# Side-chain swaps in a minibinder against FlhF

The binder covers a largely helical surface of the flagellar biosynthesis regulator FlhF from Phyllobacteriaceae, where aromatic and aliphatic side chains are bordered by charged ones. All structures and outcomes here come from computational prediction, not measurement.

Target sequence: MLNFAYLDALEDDQSSARDSERQIYQKALDLINEAECGEASIGARSEAIHFNIRMWSFFMEDLARPDNACAAEFKAGFISVGIFVLKRLQAMRNDPKLDFTAVKEINETILAGLGRENENLS

Starting binder, 93 residues: LRDFLQSPISPEEARRLTDQIIETAQRILRESTDPEERALARRAIRLLRAADPENYNGRLFELAARLLINTDDPDAIKFALRQIGDIAEAALQ

This is the structural model for those sequences.
């Protein structure tokens, strides 16, 4: 049920937007953890893959906008990460032997950066 | 997202991650039979030893380092090594 309109609606407030990014990454990780659980429901893996594809696609489209103020070197590096993640997720659809380890590590590192900081406004 | 991911990591943390990356890359050179993996590992070591950790792109470096250290996936390893080498090369210039 999650879609891009949901993410767009949460961007009305700067503080709410940052909380929404953390919540979305946390949801992506929660779905992965549910899919890896021994009592995973039928379709849990597919749901985790699908949500993570939509999330990464959304953030990469946002980063690619011409009016995005992000430094060019960060843009190129983060886009490379996103391309890797999306290729991995697509491969996982067709190969059940591929697990979430790489995607989870990337998501966890990003989430830790979002939640660690005491919001030193710049 | 952007502000957080562009933040530098401390030079001490960068040095610590660099040591861990070199150790992992040296293990790859001892154990891997994949020529591409080995070539990427050699490149990463060379560039990291030449580069100054104070000049690394902090959060992207941290991301690549943690990926390399914590995964056995050959595609992820090669991606991480490539990113690390590129970051170190940029830091030299």

Each step is compared with the parent sequence, the best design up to that point.

## Step 1: Leu5Ala/Arg66Ala

Relative to the parent sequence, Leu5Ala/Arg66Ala strengthens the predicted association. In binder helix 1, Leu5 rests on target Phe78, whereas Ala5 meets Phe74. In helix 4, Ala66 touches target Glu105, as arginine does. Binder Leu1 gains target Leu63 and binder Phe4 gains Phe74, while binder Arg2 and Gln6 lose contacts. Less bulk may let the N-terminus settle, although neither swap is isolated. Both are carried forward.

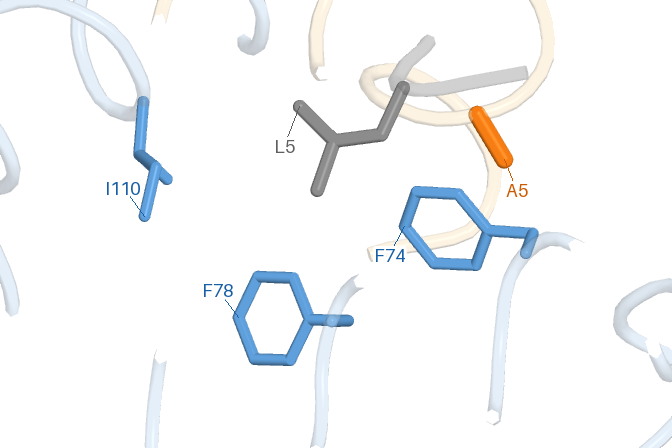
Leu5Ala near target Phe74, Phe78 and Ile110, with the old side chain gray, the new one orange and target residues blue. These views use one predicted model apiece and draw its polar contacts as dashes; only those that persist from model to model count as bonds in the text.

## Step 2: Ser7Met/Phe79Tyr

If Ser7Met/Phe79Tyr is introduced, binding is expected to weaken sharply. Loop residue Ser7 grazes target Gly113, but methionine finds no lasting partner. In helix 5, Tyr79 keeps phenylalanine's contacts with target Ser80, Val81 and Phe84. Binder Leu63 loses target Val81, and binder Asn70 loses its hydrogen bond to target Glu105. The added hydroxyl may disturb packing, but either swap could be responsible.

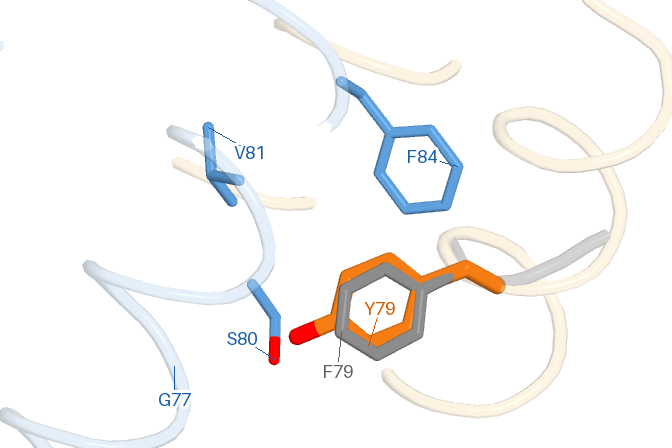
Phe79Tyr near target Ser80, Val81 and Phe84, with the old binder overlaid on the new pose.

## Step 3: Ala5Arg/Ala66Gly

Swapping in Ala5Arg/Ala66Gly leaves a weaker predicted binder. Arg5 still meets target Phe74, but Gly66 only brushes target Glu105. Despite new contacts from binder Phe4 to target Thr109 and binder Leu67 to Glu105, glycine may loosen the helix, or arginine may suit its aromatic neighbor poorly.

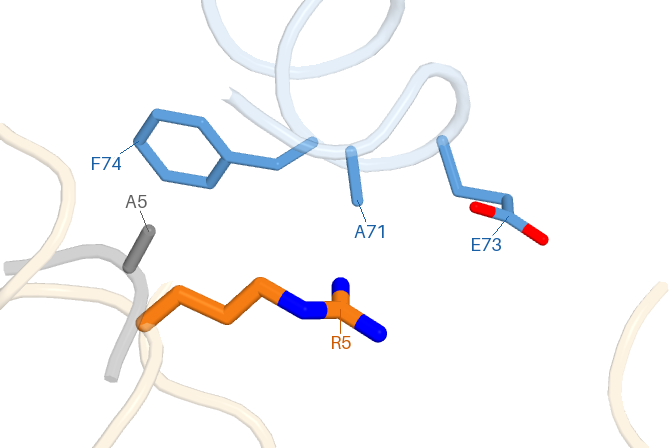
Ala5Arg near target Glu73 and Phe74.

## Step 4: Leu1Phe/Ala66Leu

When introduced, Leu1Phe/Ala66Leu greatly impairs modelled binding. The binder's N-terminal residue keeps its backbone hydrogen bond to target Glu21 and its packing on Phe59 and Phe78, trading target Leu63 for Tyr25 and Phe74. Leu66 merely skims target Glu105 and Thr109. Either larger side chain may fit poorly, outweighing a new salt bridge from binder Glu62 to target Arg116.

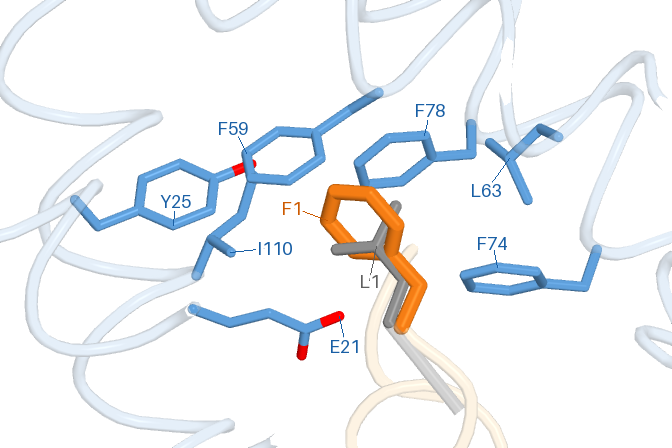
Leu1Phe among target Glu21, Tyr25, Phe59, Leu63, Phe74 and Phe78.

## Step 5: Arg2Asn

In the Arg2Asn variant, predicted recognition of the target is poorer. Arg2, in helix 1, lightly touches target loop residues Ala69 and Cys70, whereas asparagine packs against Cys70. These contacts do not explain the decline.

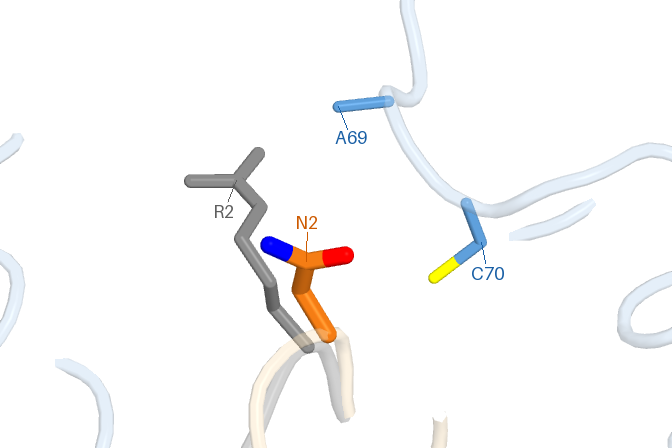
Arg2Asn beside target Ala69 and Cys70.

## Step 6: Gln83Glu

Relative to the parent sequence, Gln83Glu greatly weakens the computed association. Gln83, in helix 5, grazes target Gly77 and Ser80, and glutamate grazes only Ser80. So small a contact change explains little, though a negative charge may be costly beside this uncharged patch.

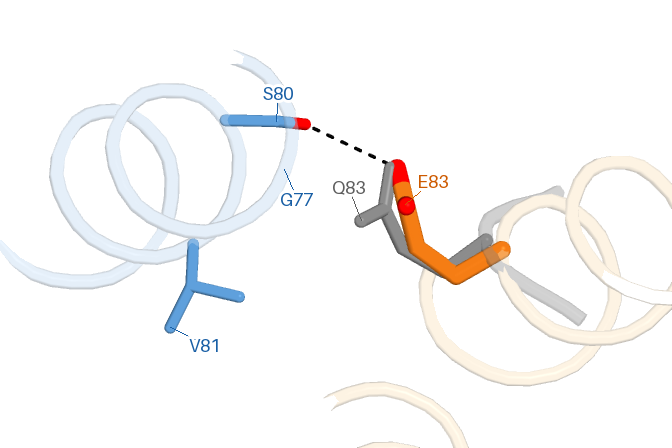
Gln83Glu near target Gly77, Ser80 and Val81.

## Step 7: Leu67His

If Leu67His is introduced, binding is predicted to fall steeply. Leu67, in helix 4, packs on target Ala102 and Ile106. With histidine the pose shifts, placing this residue against target Ser80 and Val81, and binder Leu63 loses target Ile106 and Thr109. A polar ring seems a poor substitute at this nonpolar site.

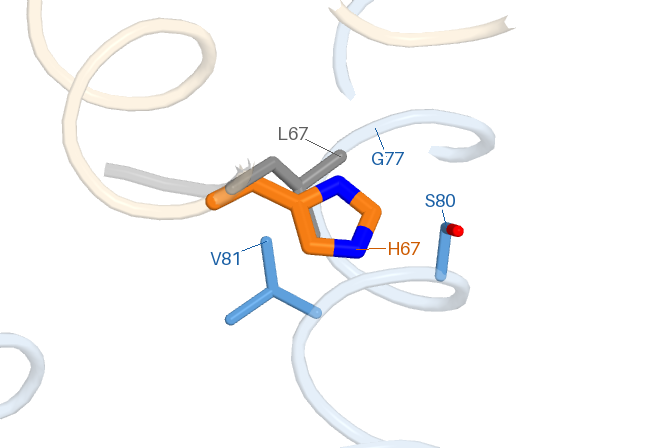
Leu67His near target Gly77, Ser80 and Val81, with the old binder overlaid on the new pose.

## Step 8: Leu67Lys/Phe79Ile

Swapping in Leu67Lys/Phe79Ile gives a much weaker predicted binder. Lys67 leaves target Ala102 and Ile106 for Phe84, and Ile79 keeps none of phenylalanine's steady contacts. Binder Gln83 gains a hydrogen bond to target Ser80, which probably cannot repay disruption at two hydrophobic positions.

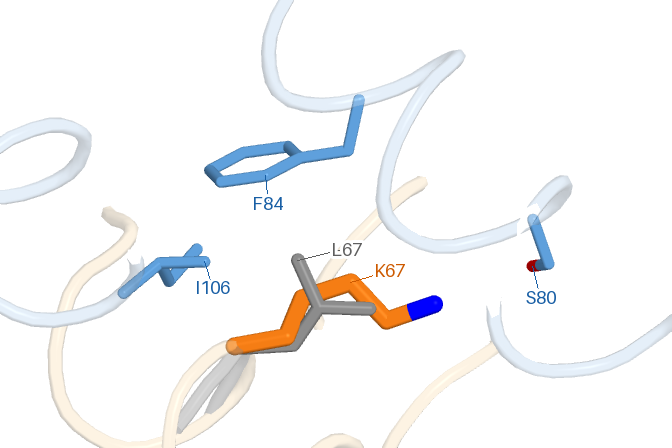
Leu67Lys near target Ser80, Phe84 and Ile106, with the old binder overlaid on the new pose.

## Step 9: Phe4Leu

When introduced, Phe4Leu has little effect on predicted binding. Both side chains pack from helix 1 onto target Phe74, Ile110 and Gly113, suggesting that this site needs hydrophobic bulk but not necessarily a ring. The parent sequence keeps Phe4.

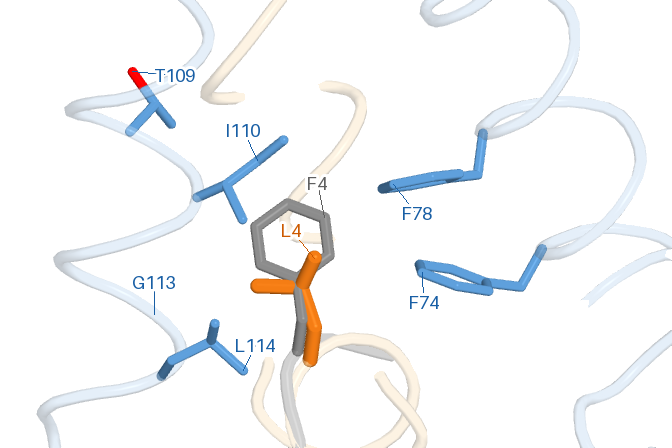
Phe4Leu among target Phe74, Ile110 and Gly113.

## Step 10: Ala76His

In the Ala76His variant, modelled recognition is far poorer. Both residues touch target Phe84 from helix 5, but with histidine, binder Phe79 loses Phe84, and binder Leu63 and Leu67 lose target Ile106 and Ala102, respectively. The ring may prop the surfaces apart.

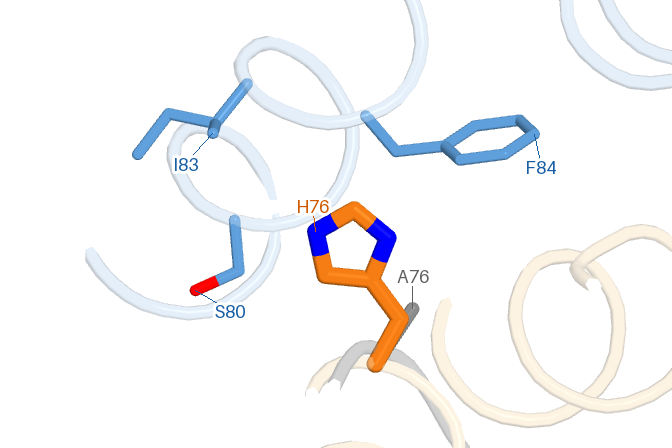
Ala76His near target Ser80, Ile83 and Phe84, with the old binder overlaid on the new pose.

## Step 11: Leu1Tyr

Relative to the parent sequence, Leu1Tyr markedly weakens the predicted association. Tyrosine retains leucine's contacts and adds hydrogen bonds to target Asp62 and Asn68, while binder Arg2 forms salt bridges with target Glu11 and Asp62. However, binder Leu63 loses target Ile110. The new polar pairs may not offset their loss of water and the altered hydrophobic packing.

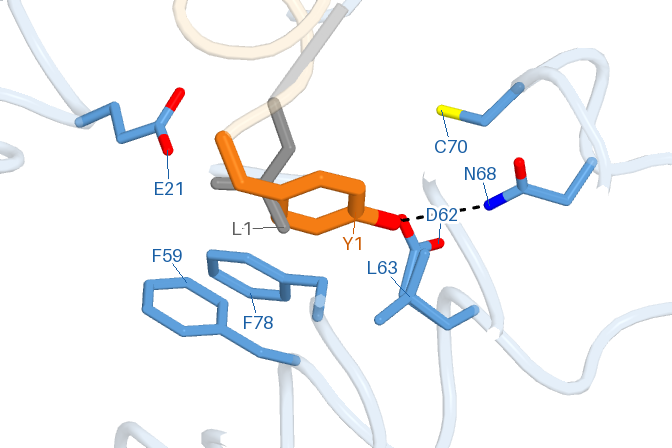
Leu1Tyr among target Glu21, Phe59, Asp62, Leu63, Asn68 and Phe78.

## Step 12: Ala5Leu/Leu60Met

If Ala5Leu/Leu60Met is introduced, binding is expected to weaken greatly. Leu5 exchanges target Phe74 for Leu63, Cys70 and Phe78. In helix 4, Leu60 covers target Phe74, Gly77 and Phe78, but methionine retains only Gly77. Binder Phe4 also loses Phe74, and binder Leu63 loses target Val81 and Ile106. Together, the swaps appear to unsettle the central packing.

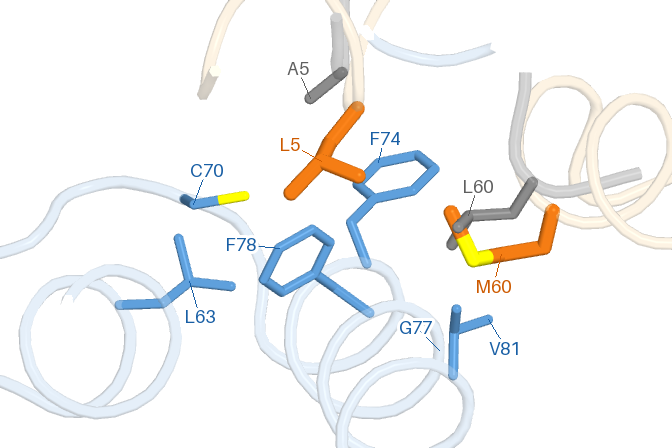
Ala5Leu/Leu60Met near target Leu63, Cys70, Phe74, Gly77 and Phe78.

## Step 13: Ala5Leu/Leu67Met

Swapping in Ala5Leu/Leu67Met leaves a far weaker binder in the prediction. Leu5 again leaves target Phe74, reaching Leu63 and Phe78, while Met67 keeps target Ile106 but trades Ala102 for Phe84. Binder Leu1 and Phe4 lose the contacts gained in step 1, hinting that Leu5 competes with them, although methionine may share the cost.

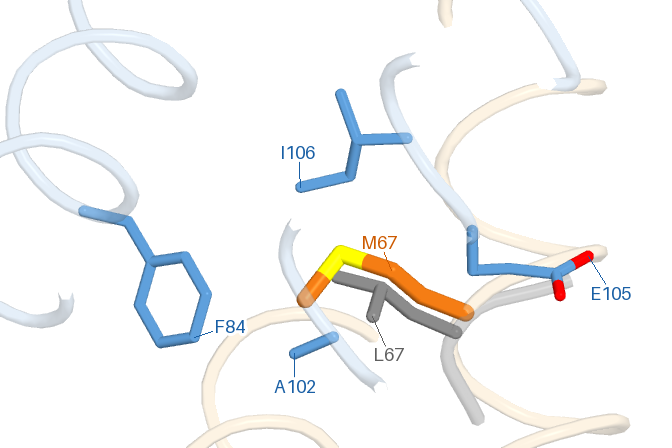
Leu67Met near target Phe84, Ala102 and Ile106.

## Step 14: Leu1Phe/Phe79His

When introduced, Leu1Phe/Phe79His severely impairs predicted binding. The swaps alter hydrophobic contacts at both ends of the interface, around target Phe59 and Phe84. No reliable binding arrangement emerges, so new contacts cannot be assigned or the two effects separated.

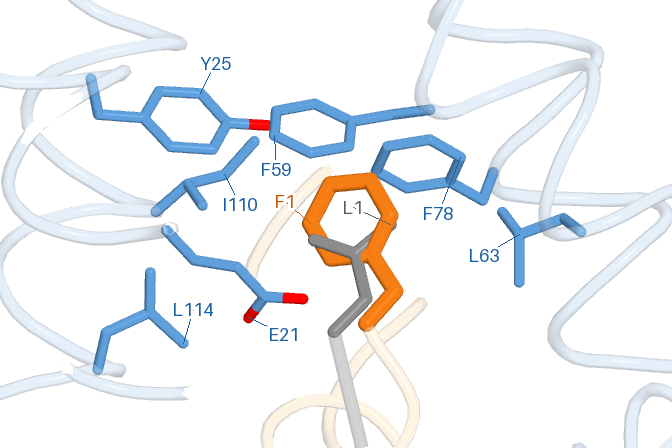
Leu1Phe near target Glu21, Phe59, Leu63 and Phe78.

## Step 15: Phe4Tyr

In the Phe4Tyr variant, predicted recognition is better. Tyrosine keeps target Phe74, Ile110 and Gly113 and also reaches Leu114. Binder Ala66 gains target Thr109 and binder Thr71 gains Thr101, though binder Leu63 loses target Val81. The slightly longer side chain probably fills this site more completely. Tyr4 joins the parent sequence.

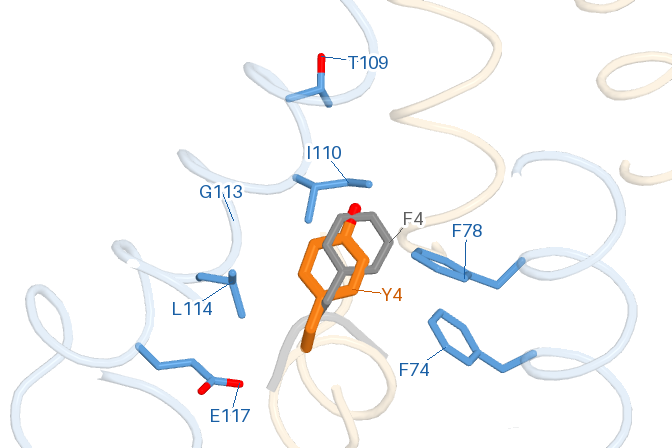
Phe4Tyr among target Phe74, Ile110, Gly113 and Leu114.

## Step 16: Leu67Phe

Relative to the parent sequence, Leu67Phe greatly weakens the modelled association. Phenylalanine keeps target Ala102 and Ile106 and adds Val81 and Phe84, but binder Ala66 loses target Glu105. Since histidine also fares poorly here, as do lysine and methionine in paired swaps, leucine's shape seems to matter beyond its hydrophobicity.

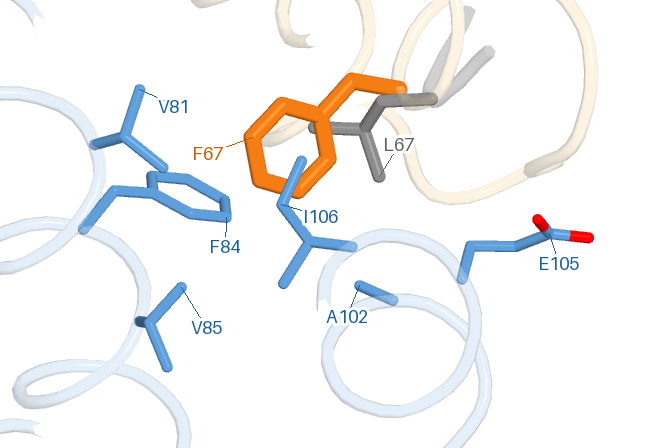
Leu67Phe among target Val81, Phe84, Ala102 and Ile106.

## The resulting design

The best design carries Phe4Tyr/Leu5Ala/Arg66Ala. It is predicted to bind far better than the starting binder, with a confidently modelled interface.

Final sequence: LRDYAQSPISPEEARRLTDQIIETAQRILRESTDPEERALARRAIRLLRAADPENYNGRLFELAAALLINTDDPDAIKFALRQIGDIAEAALQ

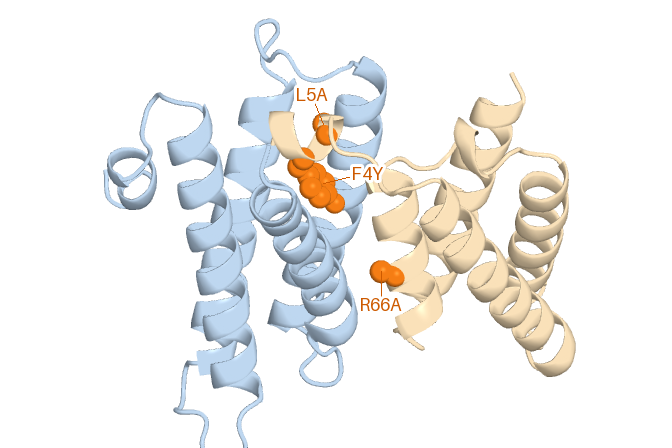
The whole final complex, with the target pale blue, the binder pale orange and side chains that differ from the start as orange spheres.

## What this target wants from a binder

The predictions favor closely fitted hydrophobic side chains: binder Leu1 on target Phe59, Leu63 and Phe78; Tyr4 between target Phe74 and Leu114; Leu60 on target Phe74 and Phe78; and Phe79 on target Val81 and Phe84. Binder Leu63 and Leu67 cover the surface around target Ile106. They also favor alanine at binder positions 5, 66 and 76, Arg2 over asparagine and Gln83 over glutamate. The evidence at 5, 60, 66 and 79 comes only from paired swaps.

Polar contacts, not tested directly, frame this core: binder Asp3 with target Gln14 and Arg18, the binder's Leu1 backbone with target Glu21, binder Asn70 with target Glu105, and binder Asp73 and Asp75 with target Arg88.

The predictions disfavor aromatic rings at binder positions 1 and 67, bulk at 76 and negative charge at 83. Extra contacts alone do not ensure stronger predicted binding, especially when neighboring residues lose their packing.